Side-chain replacements in a minibinder against an Aeromonadales HPt domain

Target, an HPt domain-containing protein from Aeromonadales (possibly one domain of it): MDYRTVIELTGFFKDAFNQVLEEIELLLEEMPSGRQEVIAQLKHNLSLEDGTLQLGLEGANKQEKPLVVEMLTVALAGAKEMAKAEDDTAELKRLVKYEQTFTLFKNTNTWDTSIIEHADDGDE

Starting binder, 75 residues: MTRKELEKKALRRVRIARVFLPDFKREERRNKVIRSIMKENPDEPFSESIIKFLIKVVDQIFEELDEEEEEEENN

The site is mostly helical. Target Val20, Ile24, Leu27, Ile39, Leu67, Met71 and Val74 form a nonpolar surface, bordered by Glu23, Arg35, Glu70 and a loop running from Glu29 to Ser33. The binder meets it with its first two helices and the loop between them. All structures and binding effects here are computed, and none is measured.

Trial 1 makes Val19→Ile, Leu21→Trp and Lys39→Gln in the starting binder. Val19 touches target Glu70 and hydrogen-bonds through its backbone to target Arg35, Leu21 rests on target Glu30 and Met31, and Lys39 pairs with target Glu29. In the presence of these replacements, predicted binding is greatly diminished. No reliable complex emerges, so added bulk and the lost charge pair are only possible causes. The starting design remains the current lead.

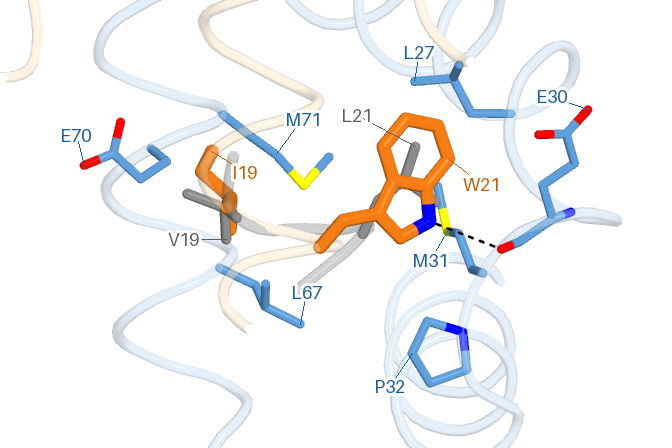
Binder Leu21→Trp and Val19→Ile near target Glu30, Met31 and Glu70, with old side chains gray, new ones orange and target residues blue. Each close-up shows one of several predicted models, with close polar atoms joined by dashes; only those that persist from model to model count as bonds in the text.

Trial 2 makes Phe20→Arg and Leu21→Phe. Phe20 sits in a pocket formed by target Ile24, Met31, Arg35, Ile39, Leu67 and Met71, with Leu21 alongside on the target loop. With both applied, binding is presumably much reduced, and the pair is dropped. The binder finds no dependable placement. Burying a charge in a mostly nonpolar pocket is a likely cost, though Phe21 may contribute.

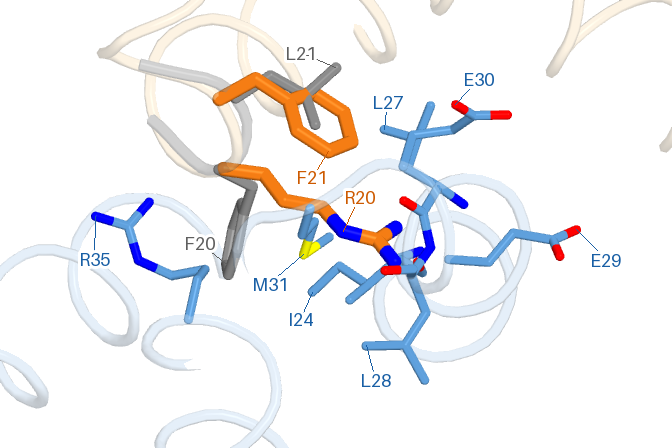
Binder Phe20→Arg and Leu21→Phe, laid onto the earlier pose, near target Ile24, Met31 and Arg35.

Trial 3 makes Lys25→Ser and Lys32→Gln. Lys25, in the binder loop, has no consistent target contact, while Lys32 in the second helix forms a salt bridge with target Glu30. Following these replacements, the modelled complex is more stable, and this design becomes the current lead. Gln32 hydrogen-bonds to the backbone of target Leu27 and Glu29 and lies against Leu27 and Met31. Binder Arg15 also gains a salt bridge with target Glu70. Ser25 stays clear of the target, so the likelier cause is Gln32, whose amide suits the exposed backbone at the end of a target helix.

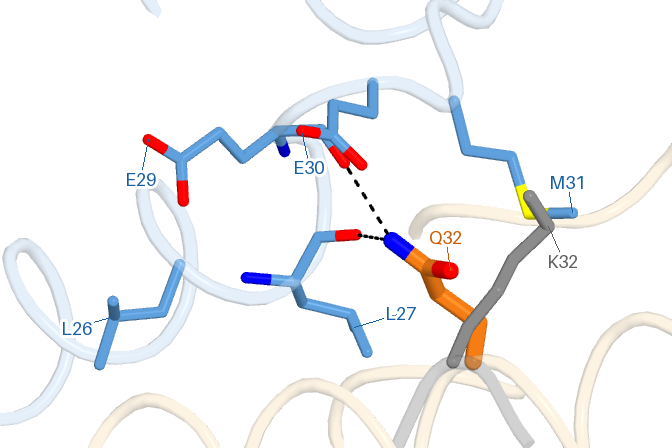
Binder Lys32→Gln beside target Leu27, Glu29, Glu30 and Met31.

Trial 4 makes Ile16→Val and Glu40→Ile. Ile16, in the first helix, now touches target Ile24, Leu27 and Val74. Glu40 leans on target Leu26, near the like charge of target Glu23. The binder bearing both is predicted to engage the target far less tightly than the current lead does, and is set aside. There is no trustworthy pose to inspect, but valine may be too short to fill the nonpolar space.

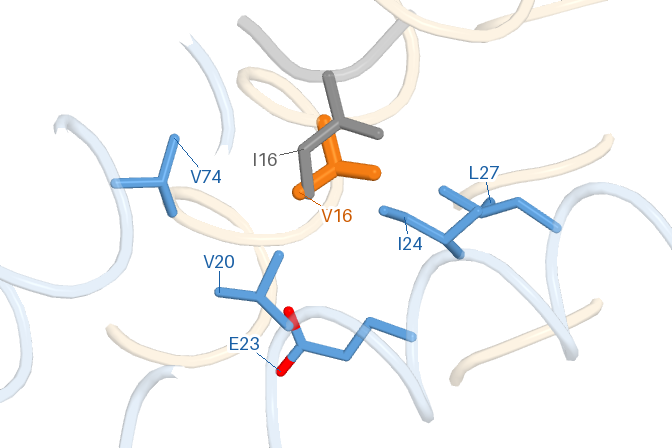
Binder Ile16→Val among target Val20, Ile24, Leu27 and Val74.

Trial 5 makes Arg15→Glu and Val19→Lys. Arg15 pairs with target Glu70 and touches Val74, while Val19 lies against target Leu67 and Glu70. In the presence of this pair, computed binding appears diminished, so the current lead stays. Lys19 takes over the salt bridge with Glu70, but leaves Leu67, and Glu15 makes no lasting contact. Moving the positive charge apparently does not repay the lost packing.

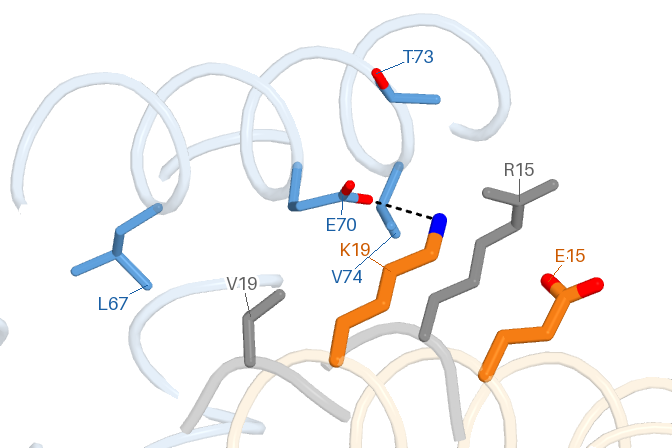
Binder Val19→Lys and Arg15→Glu near target Leu67, Glu70 and Val74.

Trial 6 makes Arg15→Ala, Phe20→Trp and Glu28→Tyr. Arg15 holds target Glu70, Phe20 fills the pocket, and Glu28 in the second helix only grazes target Met31. With these applied, binding is presumably reduced, and none is kept. Trp20 reaches further, to target Leu28, Val38 and Leu42, and Tyr28 settles on Met31. However, Ala15 cannot form the salt bridge, and binder Gln32 loses its hydrogen bond to the target Glu29 backbone. These losses may outweigh the fuller pocket.

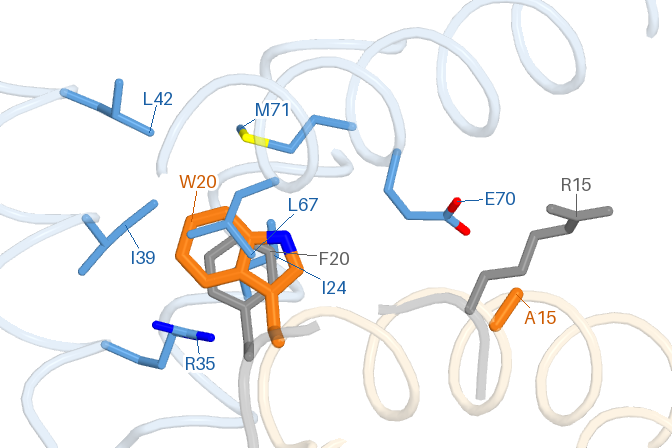
Binder Phe20→Trp and Arg15→Ala with target Ile24, Ile39, Leu42, Leu67 and Glu70.

Trial 7 makes Arg13→Met and Glu28→Phe. Arg13, in the first helix, forms a salt bridge with target Glu23, and Glu28 brushes target Met31. Following these replacements, the predicted complex is less stable, and the current lead is unchanged. Met13 lies against target Glu23 and Leu27, binder Lys9 picks up a salt bridge to Glu23, and Phe28 rests on Met31. Gln32 again loses its hold on target Leu27 and Glu29, which suggests that a ring at binder position 28 disturbs it.

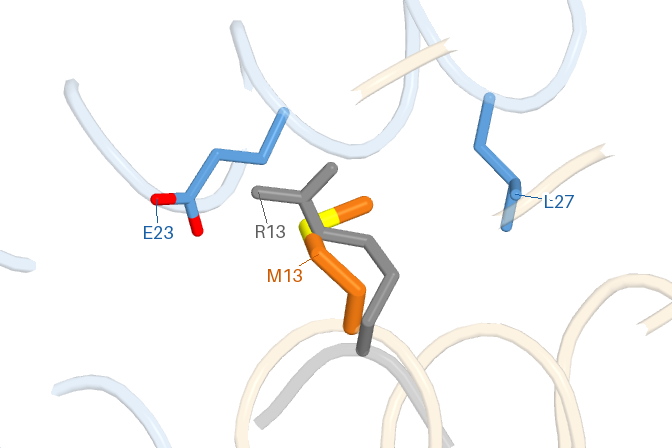
Binder Arg13→Met beside target Glu23 and Leu27.

Trial 8 makes Arg12→His and Phe20→Tyr. Arg12, in the first helix, pairs with target Glu23 and touches Val74, and Phe20 occupies the pocket. The binder bearing both is expected to engage the target less tightly than the current lead does, and is not retained. His12 keeps the Val74 contact but loses the salt bridge. Tyr20 adds a contact with target Leu28 and a hydrogen bond to the Leu67 backbone. The missing charge pair, the cost of burying a hydroxyl, or both could be responsible.

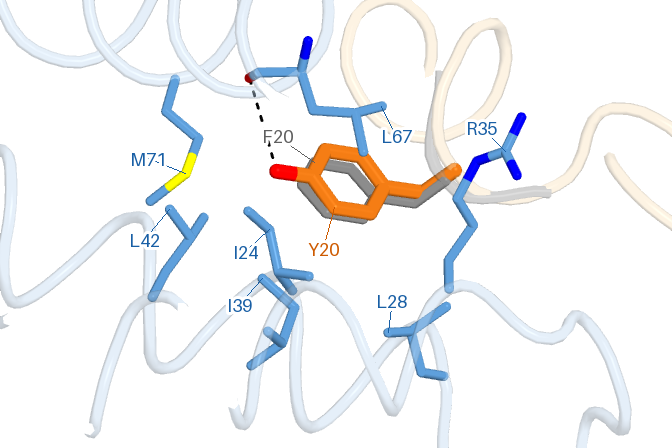
Binder Phe20→Tyr among target Ile24, Leu28, Ile39, Leu67 and Met71.

Trial 9 makes Phe24→Tyr and Glu40→Lys. Phe24, in the binder loop, rests on target Met31 and Ser33, while Glu40 sits near target Leu26 and Glu23. In the presence of these replacements, predicted binding appears enhanced, and both enter the current lead. Tyr24 keeps the ring's contacts and adds hydrogen bonds to the backbone of target Met31 and Ser33. Lys40 forms a salt bridge with target Glu22, turning a repulsion into an attraction. Either could account for the gain.

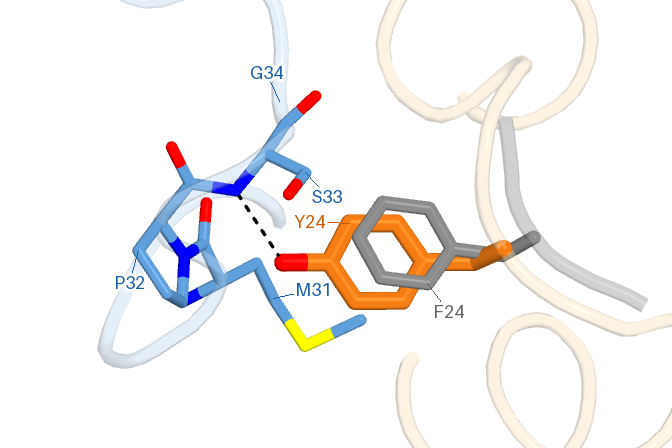
Binder Phe24→Tyr against target Met31, Pro32, Ser33 and Gly34.

Trial 10 makes Arg12→Leu and Ala17→Gln. Arg12 spans target Glu23 and Val74, and Ala17 in the first helix just reaches target Leu27. With both applied, binding is presumably far weaker, and the pair is discarded. No convincing complex is obtained. Leucine cannot pair with Glu23, and glutamine may crowd Leu27, but neither idea can be checked against contacts.

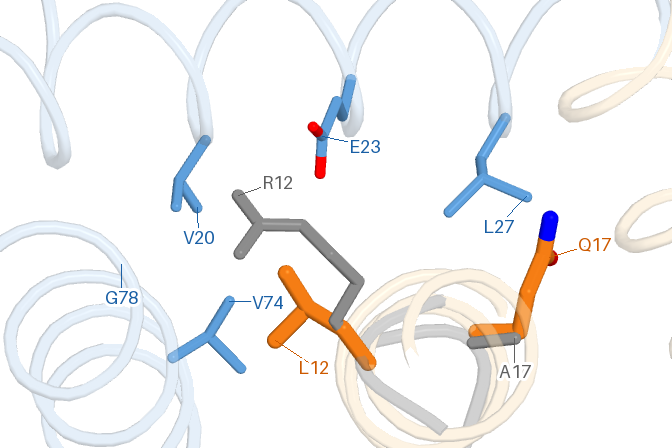
Binder Arg12→Leu and Ala17→Gln, laid onto the earlier pose, near target Glu23, Leu27 and Val74.

Trial 11 makes Arg13→Phe, Ile16→Leu and Glu72→Ala. Arg13 pairs with target Glu23, Ile16 touches target Ile24, Leu27 and Val74, and Glu72 in the third helix has no regular target contact. Following these replacements, the computed complex is more stable, and all three pass into the current lead. Leu16 keeps Ile24 and Val74 and trades Leu27 for target Val20 and Met71. Phe13 covers target Glu23 and Leu27, while Ala72 makes no steady contact. Binder Arg12 gains a hydrogen bond to the target Val74 backbone, and Lys40 shifts from target Glu22 toward Glu23. Better nonpolar packing is a plausible cause, and the Arg13 salt bridge seems dispensable here.

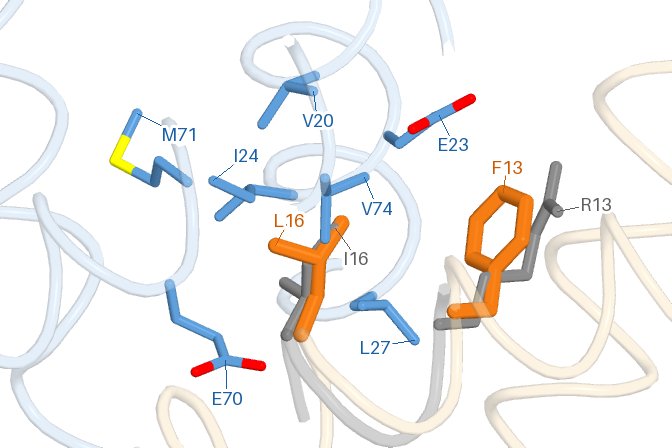
Binder Ile16→Leu and Arg13→Phe with target Val20, Glu23, Ile24, Leu27, Met71 and Val74.

Trial 12 makes Arg15→Met and Ala17→Pro. Arg15 contacts target Glu70 and Val74, and Ala17 now sits against target Leu27. The binder bearing both is predicted to engage the target much less tightly than the current lead does, and is dropped. Its placement is too uncertain to read. Methionine cannot make the salt bridge, and proline, lacking a backbone NH, probably distorts the first helix.

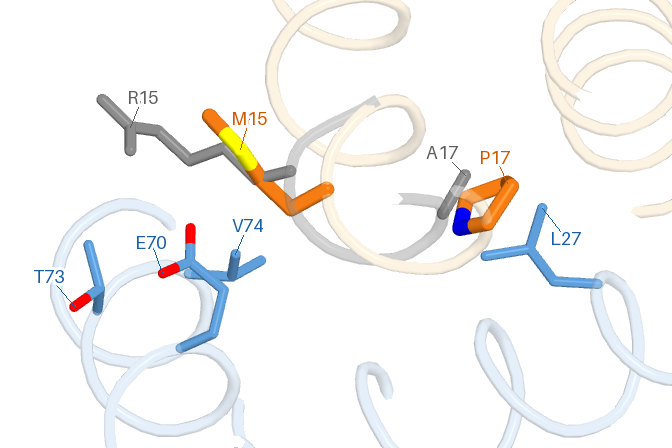
Binder Arg15→Met and Ala17→Pro, laid onto the earlier pose, near target Leu27, Glu70 and Val74.

Trial 13 makes Ala17→Gly and Phe20→Tyr, changing the contact with target Leu27 and the occupant of the pocket. In the presence of this pair, modelled binding is sharply diminished, so the current lead stands. Gly17 scarcely reaches Leu27. Tyr20 again hydrogen-bonds to the target Leu67 backbone, but both it and binder Leu16 lose target Met71. Binder Arg12 and Arg15 also loosen their hold on target Val74. A more flexible helix and a polar group in the pocket may together unseat this face.

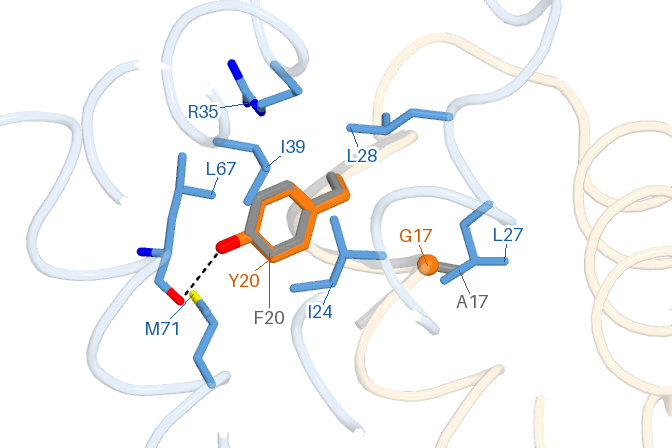
Binder Phe20→Tyr and Ala17→Gly near target Ile24, Leu27, Leu67 and Met71.

Trial 14 makes Leu16→Arg and Glu28→Phe. Leu16 nestles among target Val20, Ile24, Met71 and Val74, while Glu28 skims target Met31. With these applied, binding is presumably greatly reduced, and neither is kept. Arg16 pairs with target Glu23 and touches Leu27 and Val74, leaving Val20, Ile24 and Met71. Phe28 again rests on Met31. Binder Arg12 comes off target Val74, and binder Lys8 loses a salt bridge with target Glu81. The new charge pair seems a poor exchange for buried nonpolar contact.

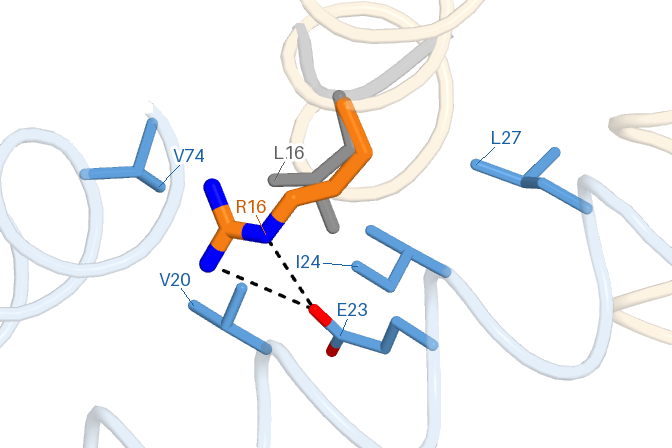
Binder Leu16→Arg, with the old binder laid onto the new pose, near target Val20, Glu23, Ile24 and Val74.

Trial 15 makes Arg12→Ala and Val33→Tyr. Arg12 bonds to both target Glu23 and the Val74 backbone, and Val33 in the second helix makes only glancing contact with target Leu27. Following these replacements, the predicted complex is far less stable, and the current lead is retained. Ala12 still touches Val74 but makes neither polar bond, and Tyr33 finds no steady partner. Losing the arginine's links is the likelier cause, although the tyrosine could also disturb the binder's own fold.

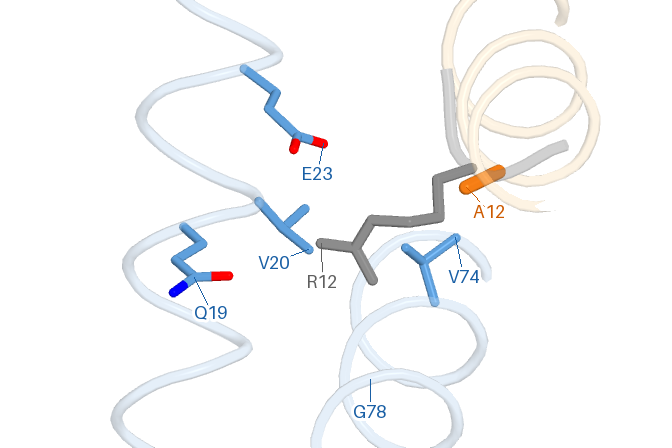
Binder Arg12→Ala near target Val20, Glu23, Val74 and Gly78.

Trial 16 makes Leu16→Thr and Ala17→Phe. Leu16 fills the space between target Val20, Ile24, Met71 and Val74, and Ala17 adjoins target Leu27. The binder bearing both is expected to engage the target far less tightly than the current lead does, and is set aside. With no credible pose, the cause is open. Threonine may underfill its space while phenylalanine overfills the next.

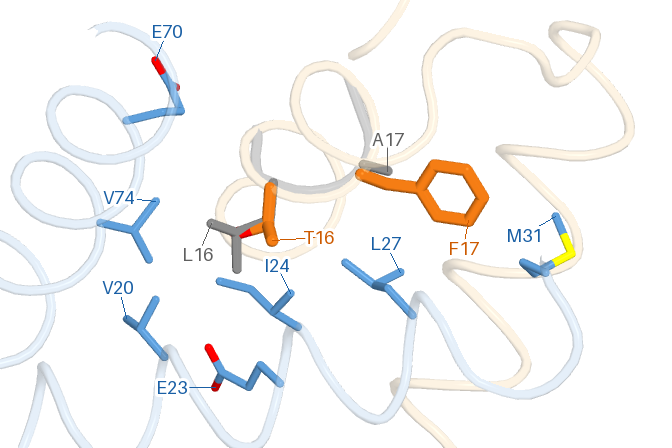
Binder Leu16→Thr and Ala17→Phe, laid onto the earlier pose, near target Val20, Ile24, Leu27 and Val74.

Trial 17 makes Leu16→Thr and Phe20→Met, at neighbouring positions that both touch target Ile24 and Met71. In the presence of this pair, computed binding is greatly diminished, and the current lead stays. Thr16 reaches only target Ile24 and Leu27. Met20 keeps target Ile24, Arg35 and Ile39 and gains Leu28, but loses Leu67 and Met71. Binder Arg15 also loses its salt bridge with target Glu70. The new side chains apparently fail to reach the target helix carrying Leu67 through Val74.

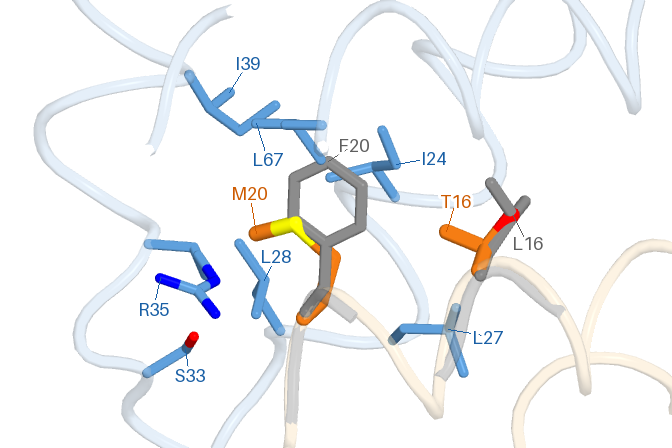
Binder Phe20→Met and Leu16→Thr with target Ile24, Leu27, Leu28, Ile39 and Leu67.

The best design overall is the one from trial 11, carrying Arg13→Phe, Ile16→Leu, Phe24→Tyr, Lys25→Ser, Lys32→Gln, Glu40→Lys and Glu72→Ala. It is predicted to bind far better than the start, with a confidently modelled interface.

Final binder: MTRKELEKKALRFVRLARVFLPDYSREERRNQVIRSIMKKNPDEPFSESIIKFLIKVVDQIFEELDEEEEEAENN

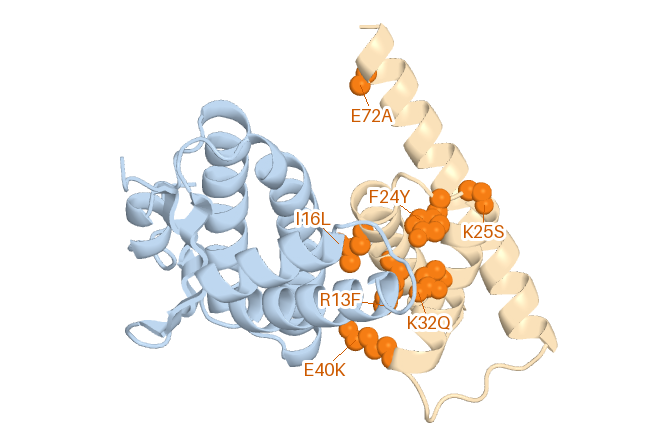
The whole final complex, with the target pale blue, the binder pale orange and side chains that differ from the start as orange spheres.

Because replacements always came in groups, preferences at single positions remain inferences. The predictions favor a nonpolar centre on the binder's first helix: Phe20 in the pocket of target Ile24, Ile39, Leu67 and Met71, Leu16 between target Val20 and Val74, and Phe13 and a small Ala17 over target Leu27. Around it they favor positive side chains facing the target's glutamates, with Arg12 and Lys40 at Glu23, Arg15 at Glu70, Lys8 at Glu81, and binder Arg35 and Lys39 at Glu29. Along the target loop they favor neutral hydrogen-bond donors that reach the backbone, as Gln32 and Tyr24 do.

The predictions disfavor the designs that lose Arg12 or Arg15, exchange Phe20, put a shorter or charged residue at binder position 16, put glycine, proline or a larger side chain at 17, or add a ring at 21 or 28. On this target, an extra contact seems worth having only when the nonpolar centre and its flanking salt bridges stay in place.